The target is an acyl carrier protein from Actinomycetes, possibly one domain of a larger chain. The site considered here spans a mostly helical face and its neighboring loops, with both nonpolar and charged side chains.

Target sequence: MPAADPSLSTRLRGMSAGERERLLLDVVTECTSSVLGYHDPAELEPDLTFPEAGVDSLTATEIRGRIAARIGVPVPRARFDAGTTLAEAAVILAALVAEAHEASDV

The first template, or best design so far, is an 83-residue minibinder: NDDFFERLLRLIEELLQNPKLSRSQREFLQELKEMIERFMRRRANGDDEEDEFEIRFFFENEDDFVDFLEALRDRLERADRDR

Co-folded model of the target and the binder:
């Protein structure tokens, strides 16, 4: 398993679905702003799509990789499309985390 | 196999020499390089299964990884020509 931040991975397991979505939105926003070089993450409104924020195929791959490393869960390209907003990405990530937790419990 | 991963390392090292590489891209490539190096060391010692999973953590398959590196190289080459 790749090295994940154990603190964040552990916290996500203990959260409600709504709490996960809020935290994961923060993760998405932070990773996206870092990759794109935004000075102020607040410029990334949750209802922006990734292309509207300036993400292209190269930066999308980097953003997914950074998110996956932080949350300890693979982030498949197929779960996202050009119409996905940052907020919707958080919802998708929460589902991925829940799916991974179910696999671990077996 | 071993020849494939050695070629990937050389491509990554070539990309890391490009001065137009962003700080974020440099950090990401360095992480990928370290994962491949760990994988190859463990393969030489006969315990390589978990490092293959690490690579798939970032990329769904080897083709996606190659596509990313080649697309990045192409972008950097175009930036060089604009000089």
């Amino acid at each position: 398993m790749p090295a994940a931040d154990p603190s964040l991975s552990t916290r996500l397991r203990g959260m409600s679905a709504g709490e996960r979505e809020r935290l994961l939105l923060d993760v998405v926003t932070e990773c996206t702003s870092s990759v794109l070089g935004y000075h102020d993450p607040a410029e990334l409104e949750p209802d922006l799509t990734f292309p509207e924020a300036g993400v292209d195929s190269l930066t999308a791959t980097e953003i997914r990789g950074r998110i996956a490393a932080r949350i300890g869960v693979p982030v498949p390209r197929a779960r996202f499309d050009a119409g996905t907003t940052l907020a919707e990405a958080a919802v998708i990530l929460a589902a991925l985390v829940a799916e991974a937790h179910e696999a671990s419990d077996v | 196999n071993d020849d494939f991963f050695e070629r990937l390392l050389r491509l990554i090292e070539e990309l890391l020499q490009n001065p137009k590489l962003s700080r974020s891209q440099r950090e990401f490539l360095q992480e990928l390089k370290e994962m491949i190096e760990r994988f190859m060391r463990r393969r030489a010692n006969g315990d390589d299964e978990e490092d293959e999973f690490e690579i798939r953590f970032f990329f769904e398959n080897e083709d996606d990884f190659v596509d990313f590196l080649e697309a990045l190289r192409d972008r950097l080459e175009r930036a060089d020509r604009d000089r």

All structures and binding effects here come from calculation rather than experiment. Every replacement is made in the binder.

## Design 1

Does Q25Y/F68T hurt or help binding to the target?

Prediction: It hurts. The binder gains an aromatic ring in helix 2 and loses one in helix 3. Neither this design nor the template has a reliable pose, so contacts cannot explain the decline.

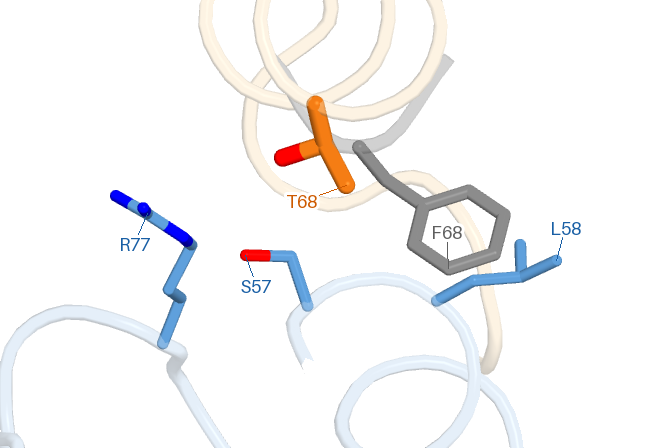
F68T near the target's Ser57, Leu58 and Arg77, with the old binder overlaid on the new pose (old side chain gray, new orange, target residues blue). Throughout, dashed lines are the polar contacts of just the one model drawn; the text goes by what most predictions agree on, which may be fewer bonds.

## Design 2

Is binding enhanced by F28M/E60P?

Prediction: No, it is diminished. Proline may strain helix 3, but the placement remains uncertain and neither replacement can be singled out.

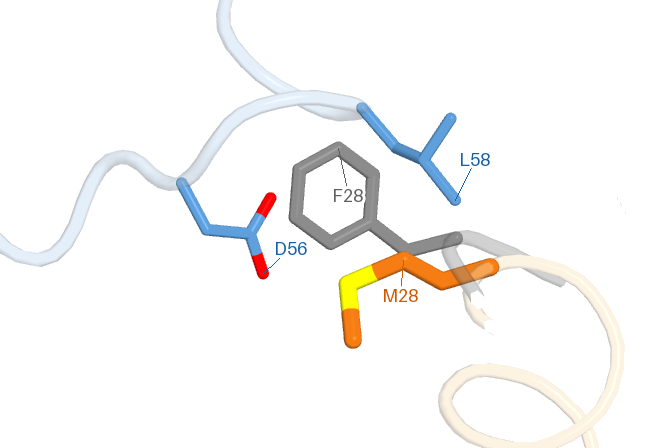
F28M near the target's Asp56 and Leu58, with the old binder overlaid on the new pose.

## Design 3

If we introduce E60L, should the binder improve?

Prediction: No, expect a decline. Trading a charge for a nonpolar side chain in helix 3 still yields no dependable pose to interpret.

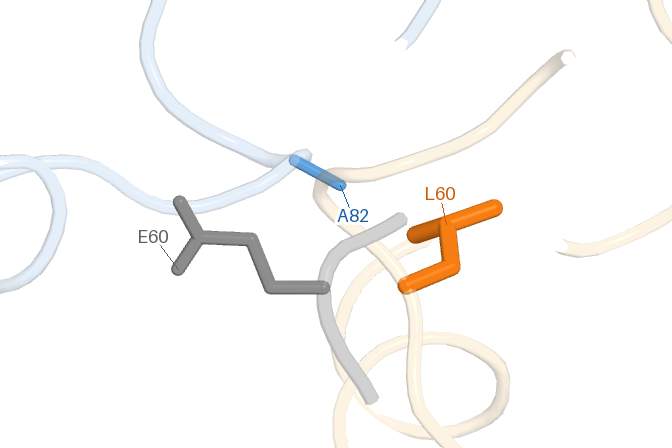
E60L near the target's Ala82, with the old binder overlaid on the new pose.

## Design 4

Does E31L/N61M weaken or strengthen binding?

Prediction: It strengthens it greatly, and a well-defined pose appears. Met61 in helix 3 packs against the target's Ala68, Pro74 and Val75, while Leu31 in helix 2 grazes its Ala69. These nonpolar surfaces probably suit the new side chains better than the polar originals, though the credit is shared. This design becomes the template.

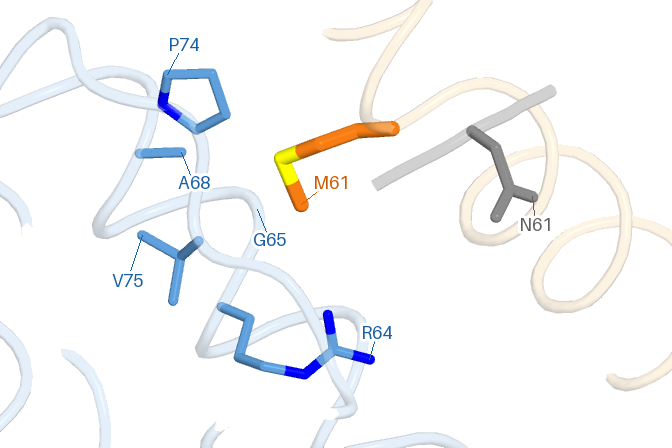
N61M among the target's Arg64, Gly65, Ala68, Pro74 and Val75, with the old binder overlaid on the new pose.

## Design 5

Does F57R/L72W enhance binding?

Prediction: No, it is sharply diminished. In the template, helix 3 rests Phe57 on the target's Ala68 and Pro74, and Leu72 on its Leu58. The pose now becomes uncertain, perhaps because arginine brings charge to a nonpolar patch or tryptophan is too bulky.

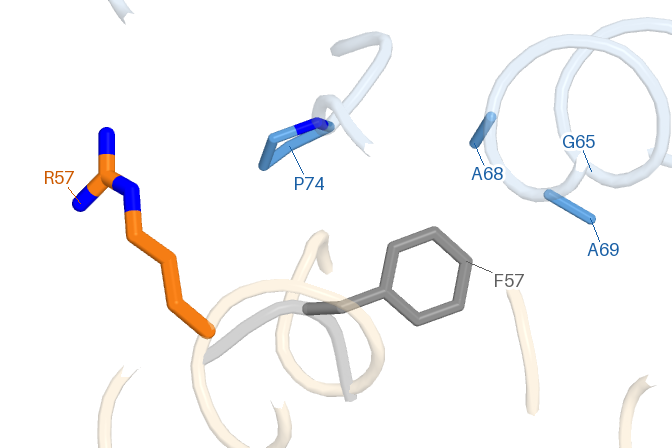
F57R with the target's Gly65, Ala68, Ala69 and Pro74.

## Design 6

Should we expect improvement from F28A/E54A?

Prediction: No, expect a steep decline, with no reliable pose. The template's Phe28 lies against the target's Glu62, Gly65 and Arg66, whereas its Glu54 has no lasting target contact. Losing the ring is the likelier cause, although the pair does not isolate it.

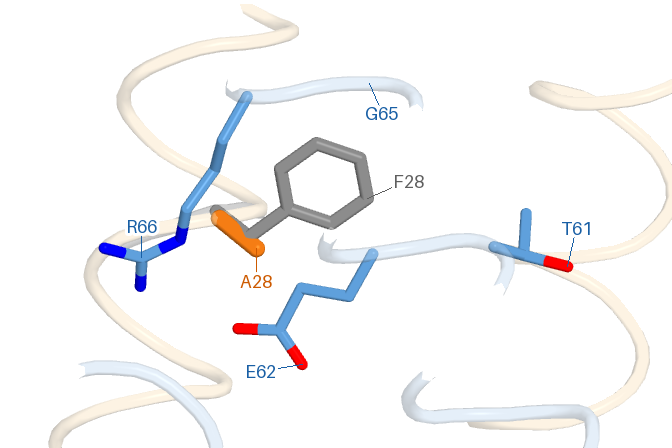
F28A with the target's Thr61, Glu62, Gly65 and Arg66.

## Design 7

Is F28R/E60F a help or a hindrance?

Prediction: A major hindrance. The binder gives up the Phe28 ring and also Glu60, which leans on the target's Pro74. Arginine could in principle pair with the target's Glu62, but no clear pose emerges.

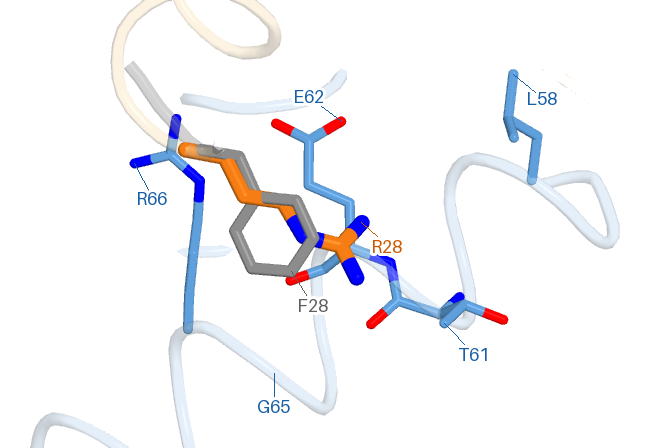
F28R overlaid on the template's pose, with the target's Leu58, Thr61, Glu62, Gly65 and Arg66.

## Design 8

Is binding enhanced by F68V/L72R?

Prediction: No, it is much reduced, and the placement is uncertain. The template's Phe68 covers the target's Leu58, Thr61 and Glu62, with Leu72 also on that leucine. A shorter side chain and a charged one plausibly strip away this nonpolar cover.

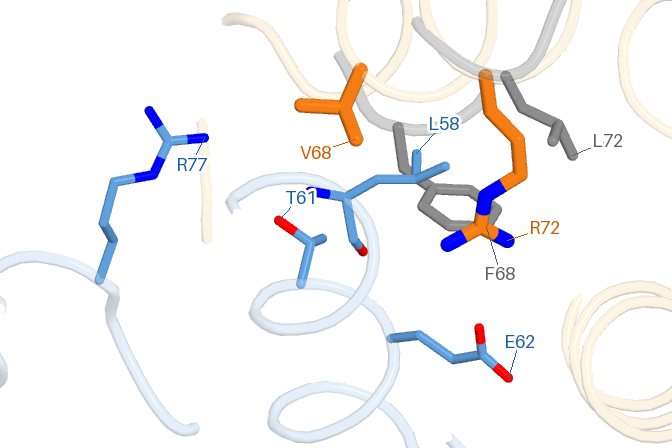
F68V/L72R overlaid on the template's pose, with the target's Leu58, Thr61, Glu62 and Arg77.

## Design 9

If we introduce Q25N/L72P, should binding improve?

Prediction: No, expect a large drop and no settled pose. The template's Gln25 only brushes the target's Leu58 and Glu62. Proline at binder position 72 is the stronger suspect, since it could both disturb helix 3 and spoil the packing on that leucine.

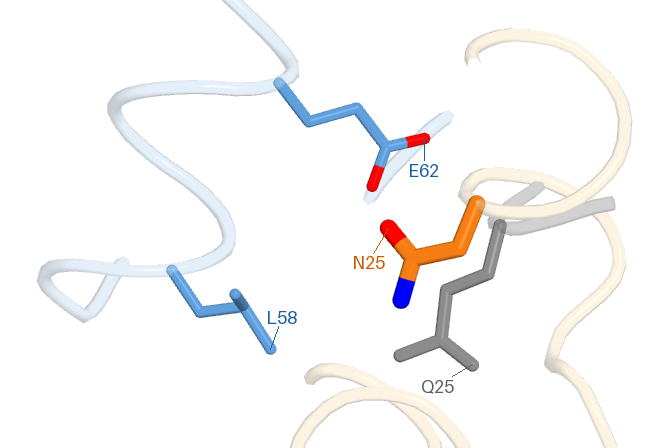
Q25N overlaid on the template's pose, with the target's Leu58 and Glu62.

## Design 10

Does F57E/D64Y hurt or help?

Prediction: It hurts badly, leaving no trustworthy pose. The template's Asp64, in helix 3, forms salt bridges with the target's Arg64 and Arg77, which tyrosine cannot do. Glutamate also puts a charge where Phe57 meets the target's Ala68 and Pro74. Either change could be costly.

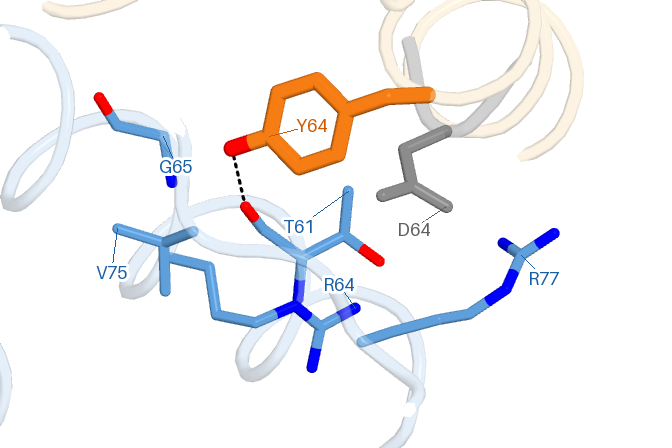
D64Y with the target's Thr61, Arg64, Gly65, Val75 and Arg77.

## Design 11

Does F68Y enhance binding?

Prediction: Yes, it is enhanced. Tyr68 keeps the ring's contacts with the target's Leu58 and Thr61, though not Glu62. Elsewhere, the binder's Phe53 gains packing on the target's Ala68, Ala69 and Val73. The added hydroxyl shows no hydrogen bond to the target, so the benefit may come from a shift in seating. This is the new template.

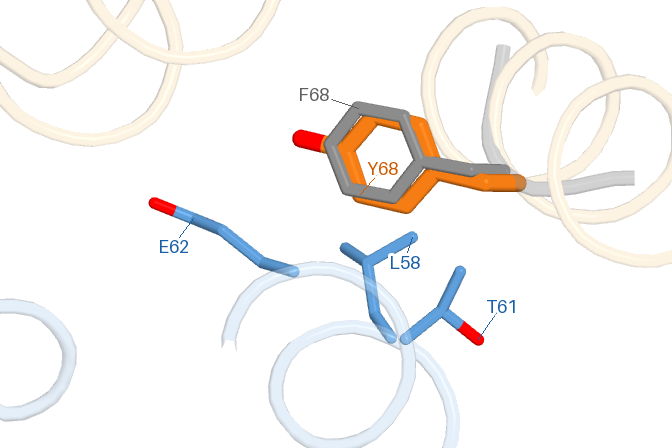
F68Y with the target's Leu58, Thr61 and Glu62.

## Design 12

Should the binder improve with F28H?

Prediction: No, expect a decline. His28 keeps the target's Glu62 but loses Gly65, whose lack of a side chain may favor a broad, nonpolar ring. The binder's Phe57 gains the target's Gly72, Val73 and Pro74, but Phe53 leaves the target's Ala68 and Ala69, and Met61 leaves its Arg64.

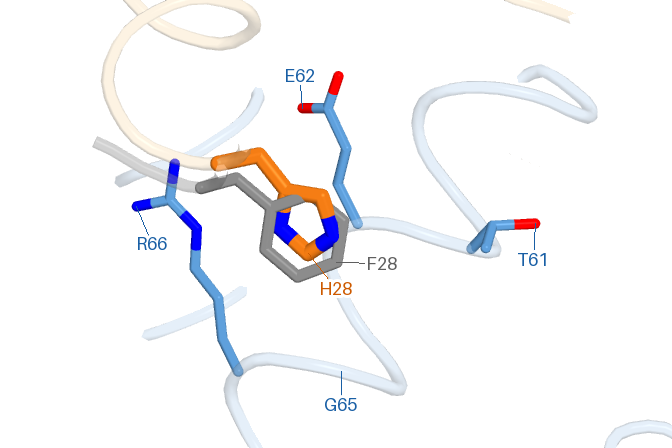
F28H with the target's Thr61, Glu62, Gly65 and Arg66.

## Design 13

Does Y68H weaken or strengthen binding?

Prediction: It weakens it greatly. His68 still reaches the target's Leu58 and Thr61 and adds Glu62, while the binder's Phe53 loses the target's Ala69. These modest changes hardly explain so large a fall, though a smaller, more polar ring may cover leucine poorly.

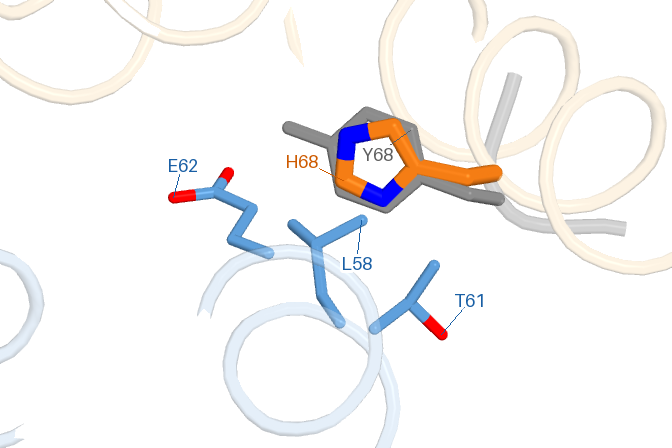
Y68H with the target's Leu58, Thr61 and Glu62.

## Design 14

Is binding enhanced by F28W/Y68M?

Prediction: No, it is strongly diminished, and the pose becomes unclear. The binder's ring over the target's Glu62 and Gly65 grows, while the one over its Leu58 and Thr61 becomes a flexible chain. Both remain largely nonpolar, suggesting that shape matters at one or both positions.

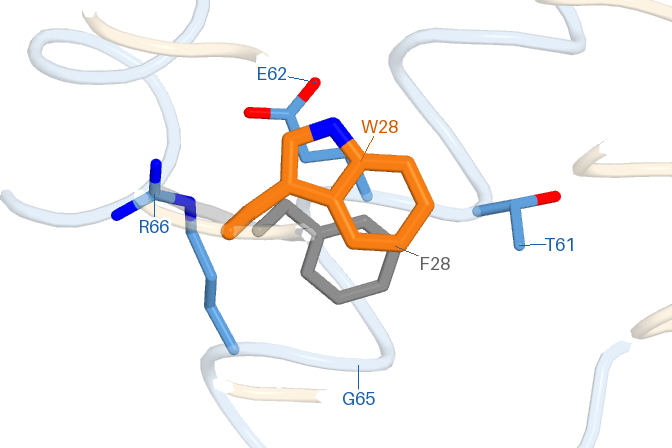
F28W overlaid on the template's pose, with the target's Thr61, Glu62, Gly65 and Arg66.

## Design 15

If we introduce D64W/L72F, should we expect improvement?

Prediction: No, expect a severe decline, without a reliable pose. Tryptophan removes the salt bridges to the target's Arg64 and Arg77. The template's Leu72 now only skims the target's Leu58, so the lost charge seems the likelier cause.

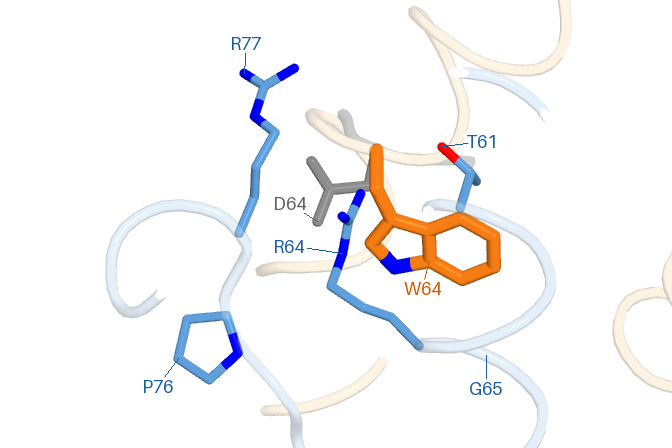
D64W with the target's Thr61, Arg64, Gly65, Pro76 and Arg77.

## Design 16

Does F28N help or hurt?

Prediction: It hurts greatly, and alone is enough to unsettle the pose. Small, polar asparagine probably cannot supply the flat surface that the binder's Phe28 lays against the target's Glu62 and Gly65.

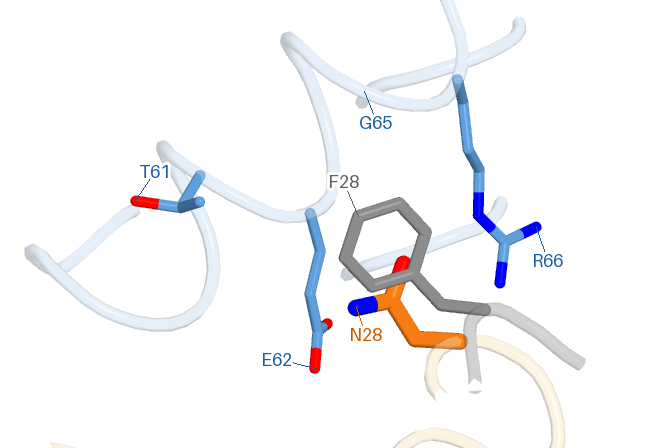
F28N with the target's Thr61, Glu62, Gly65 and Arg66.

## Design 17

Does F57M/D64E enhance binding?

Prediction: Yes, it is enhanced. Met57 preserves the packing on the target's Ala68. Glu64 keeps the salt bridge to the target's Arg64 and the packing on its Arg77, trades the Arg77 salt bridge for a hydrogen bond to that residue's backbone, and also touches its Pro76. The longer reach may help, but neither replacement is tested alone. Both enter the template.

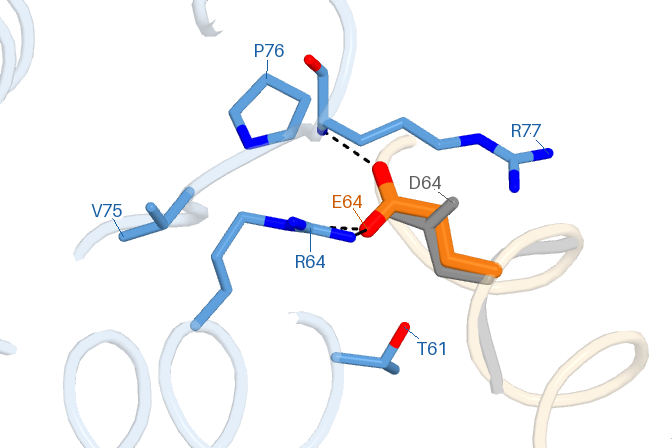
D64E with the target's Thr61, Arg64, Val75, Pro76 and Arg77.

## Design 18

Should we expect the binder to improve with R10A/E60G?

Prediction: No, expect a decline. Binder position 10, in helix 1, has no steady target contact either way. Gly60 keeps little of the glutamate's packing on the target's Pro74 and may loosen helix 3. The binder's Met57 gains the target's Val73, but Phe53 loses that residue and Phe65 loses the target's Thr61.

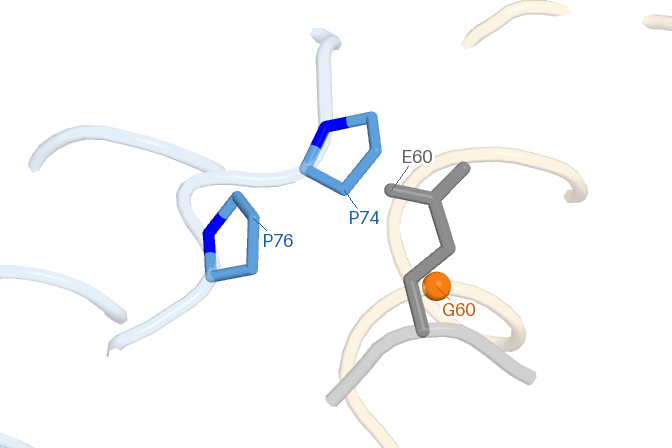
E60G with the target's Pro74 and Pro76.

## What this target wants

The best design overall is Design 17, carrying E31L/F57M/N61M/D64E/F68Y. It has a confident modelled interface and is predicted to bind far better than the starting binder.

Final sequence: NDDFFERLLRLIEELLQNPKLSRSQREFLQLLKEMIERFMRRRANGDDEEDEFEIRMFFEMEDEFVDYLEALRDRLERADRDR

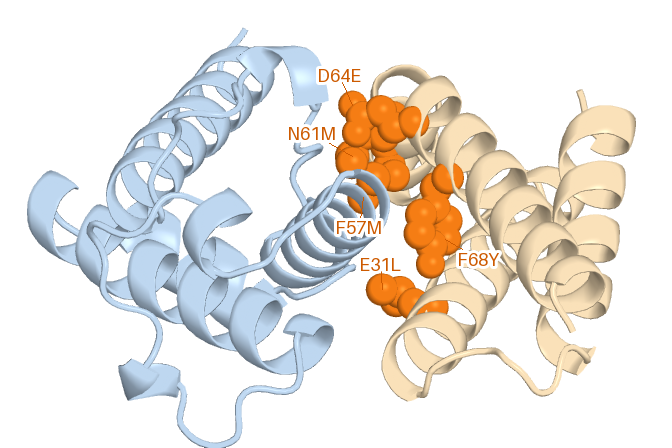
The final complex, with the target pale blue, the binder pale orange and side chains that differ from the start as orange spheres.

The predictions favor an interface built from binder helices 2 and 3, with two large rings: phenylalanine at position 28 against the target's Glu62 and Gly65, and tyrosine at 68 over its Leu58 and Thr61. They also favor nonpolar side chains beside the target's alanines and the following loop. The binder's Leu31 meets the target's Ala69, Phe53 and Met57 meet its Ala68, and Met61 meets its Pro74 and Val75, where the binder's Glu60 also leans on the proline.

Acidic side chains suit the target's arginines. In the final model, the binder's Glu64 pairs with the target's Arg64, Asp67 with its Arg77, and Glu27 with its Arg66. The binder's Ser24 adds hydrogen bonds to the target's Glu62 and Arg66, and Arg75 pairs with the target's Asp56. Of these binder positions, only 64 is tested.

The predictions most directly disfavor smaller, polar replacements for the rings at binder positions 28 and 68. On evidence from paired replacements, they also argue against charge at 57, aromatics at 64, replacing Leu72, and proline or glycine within helix 3.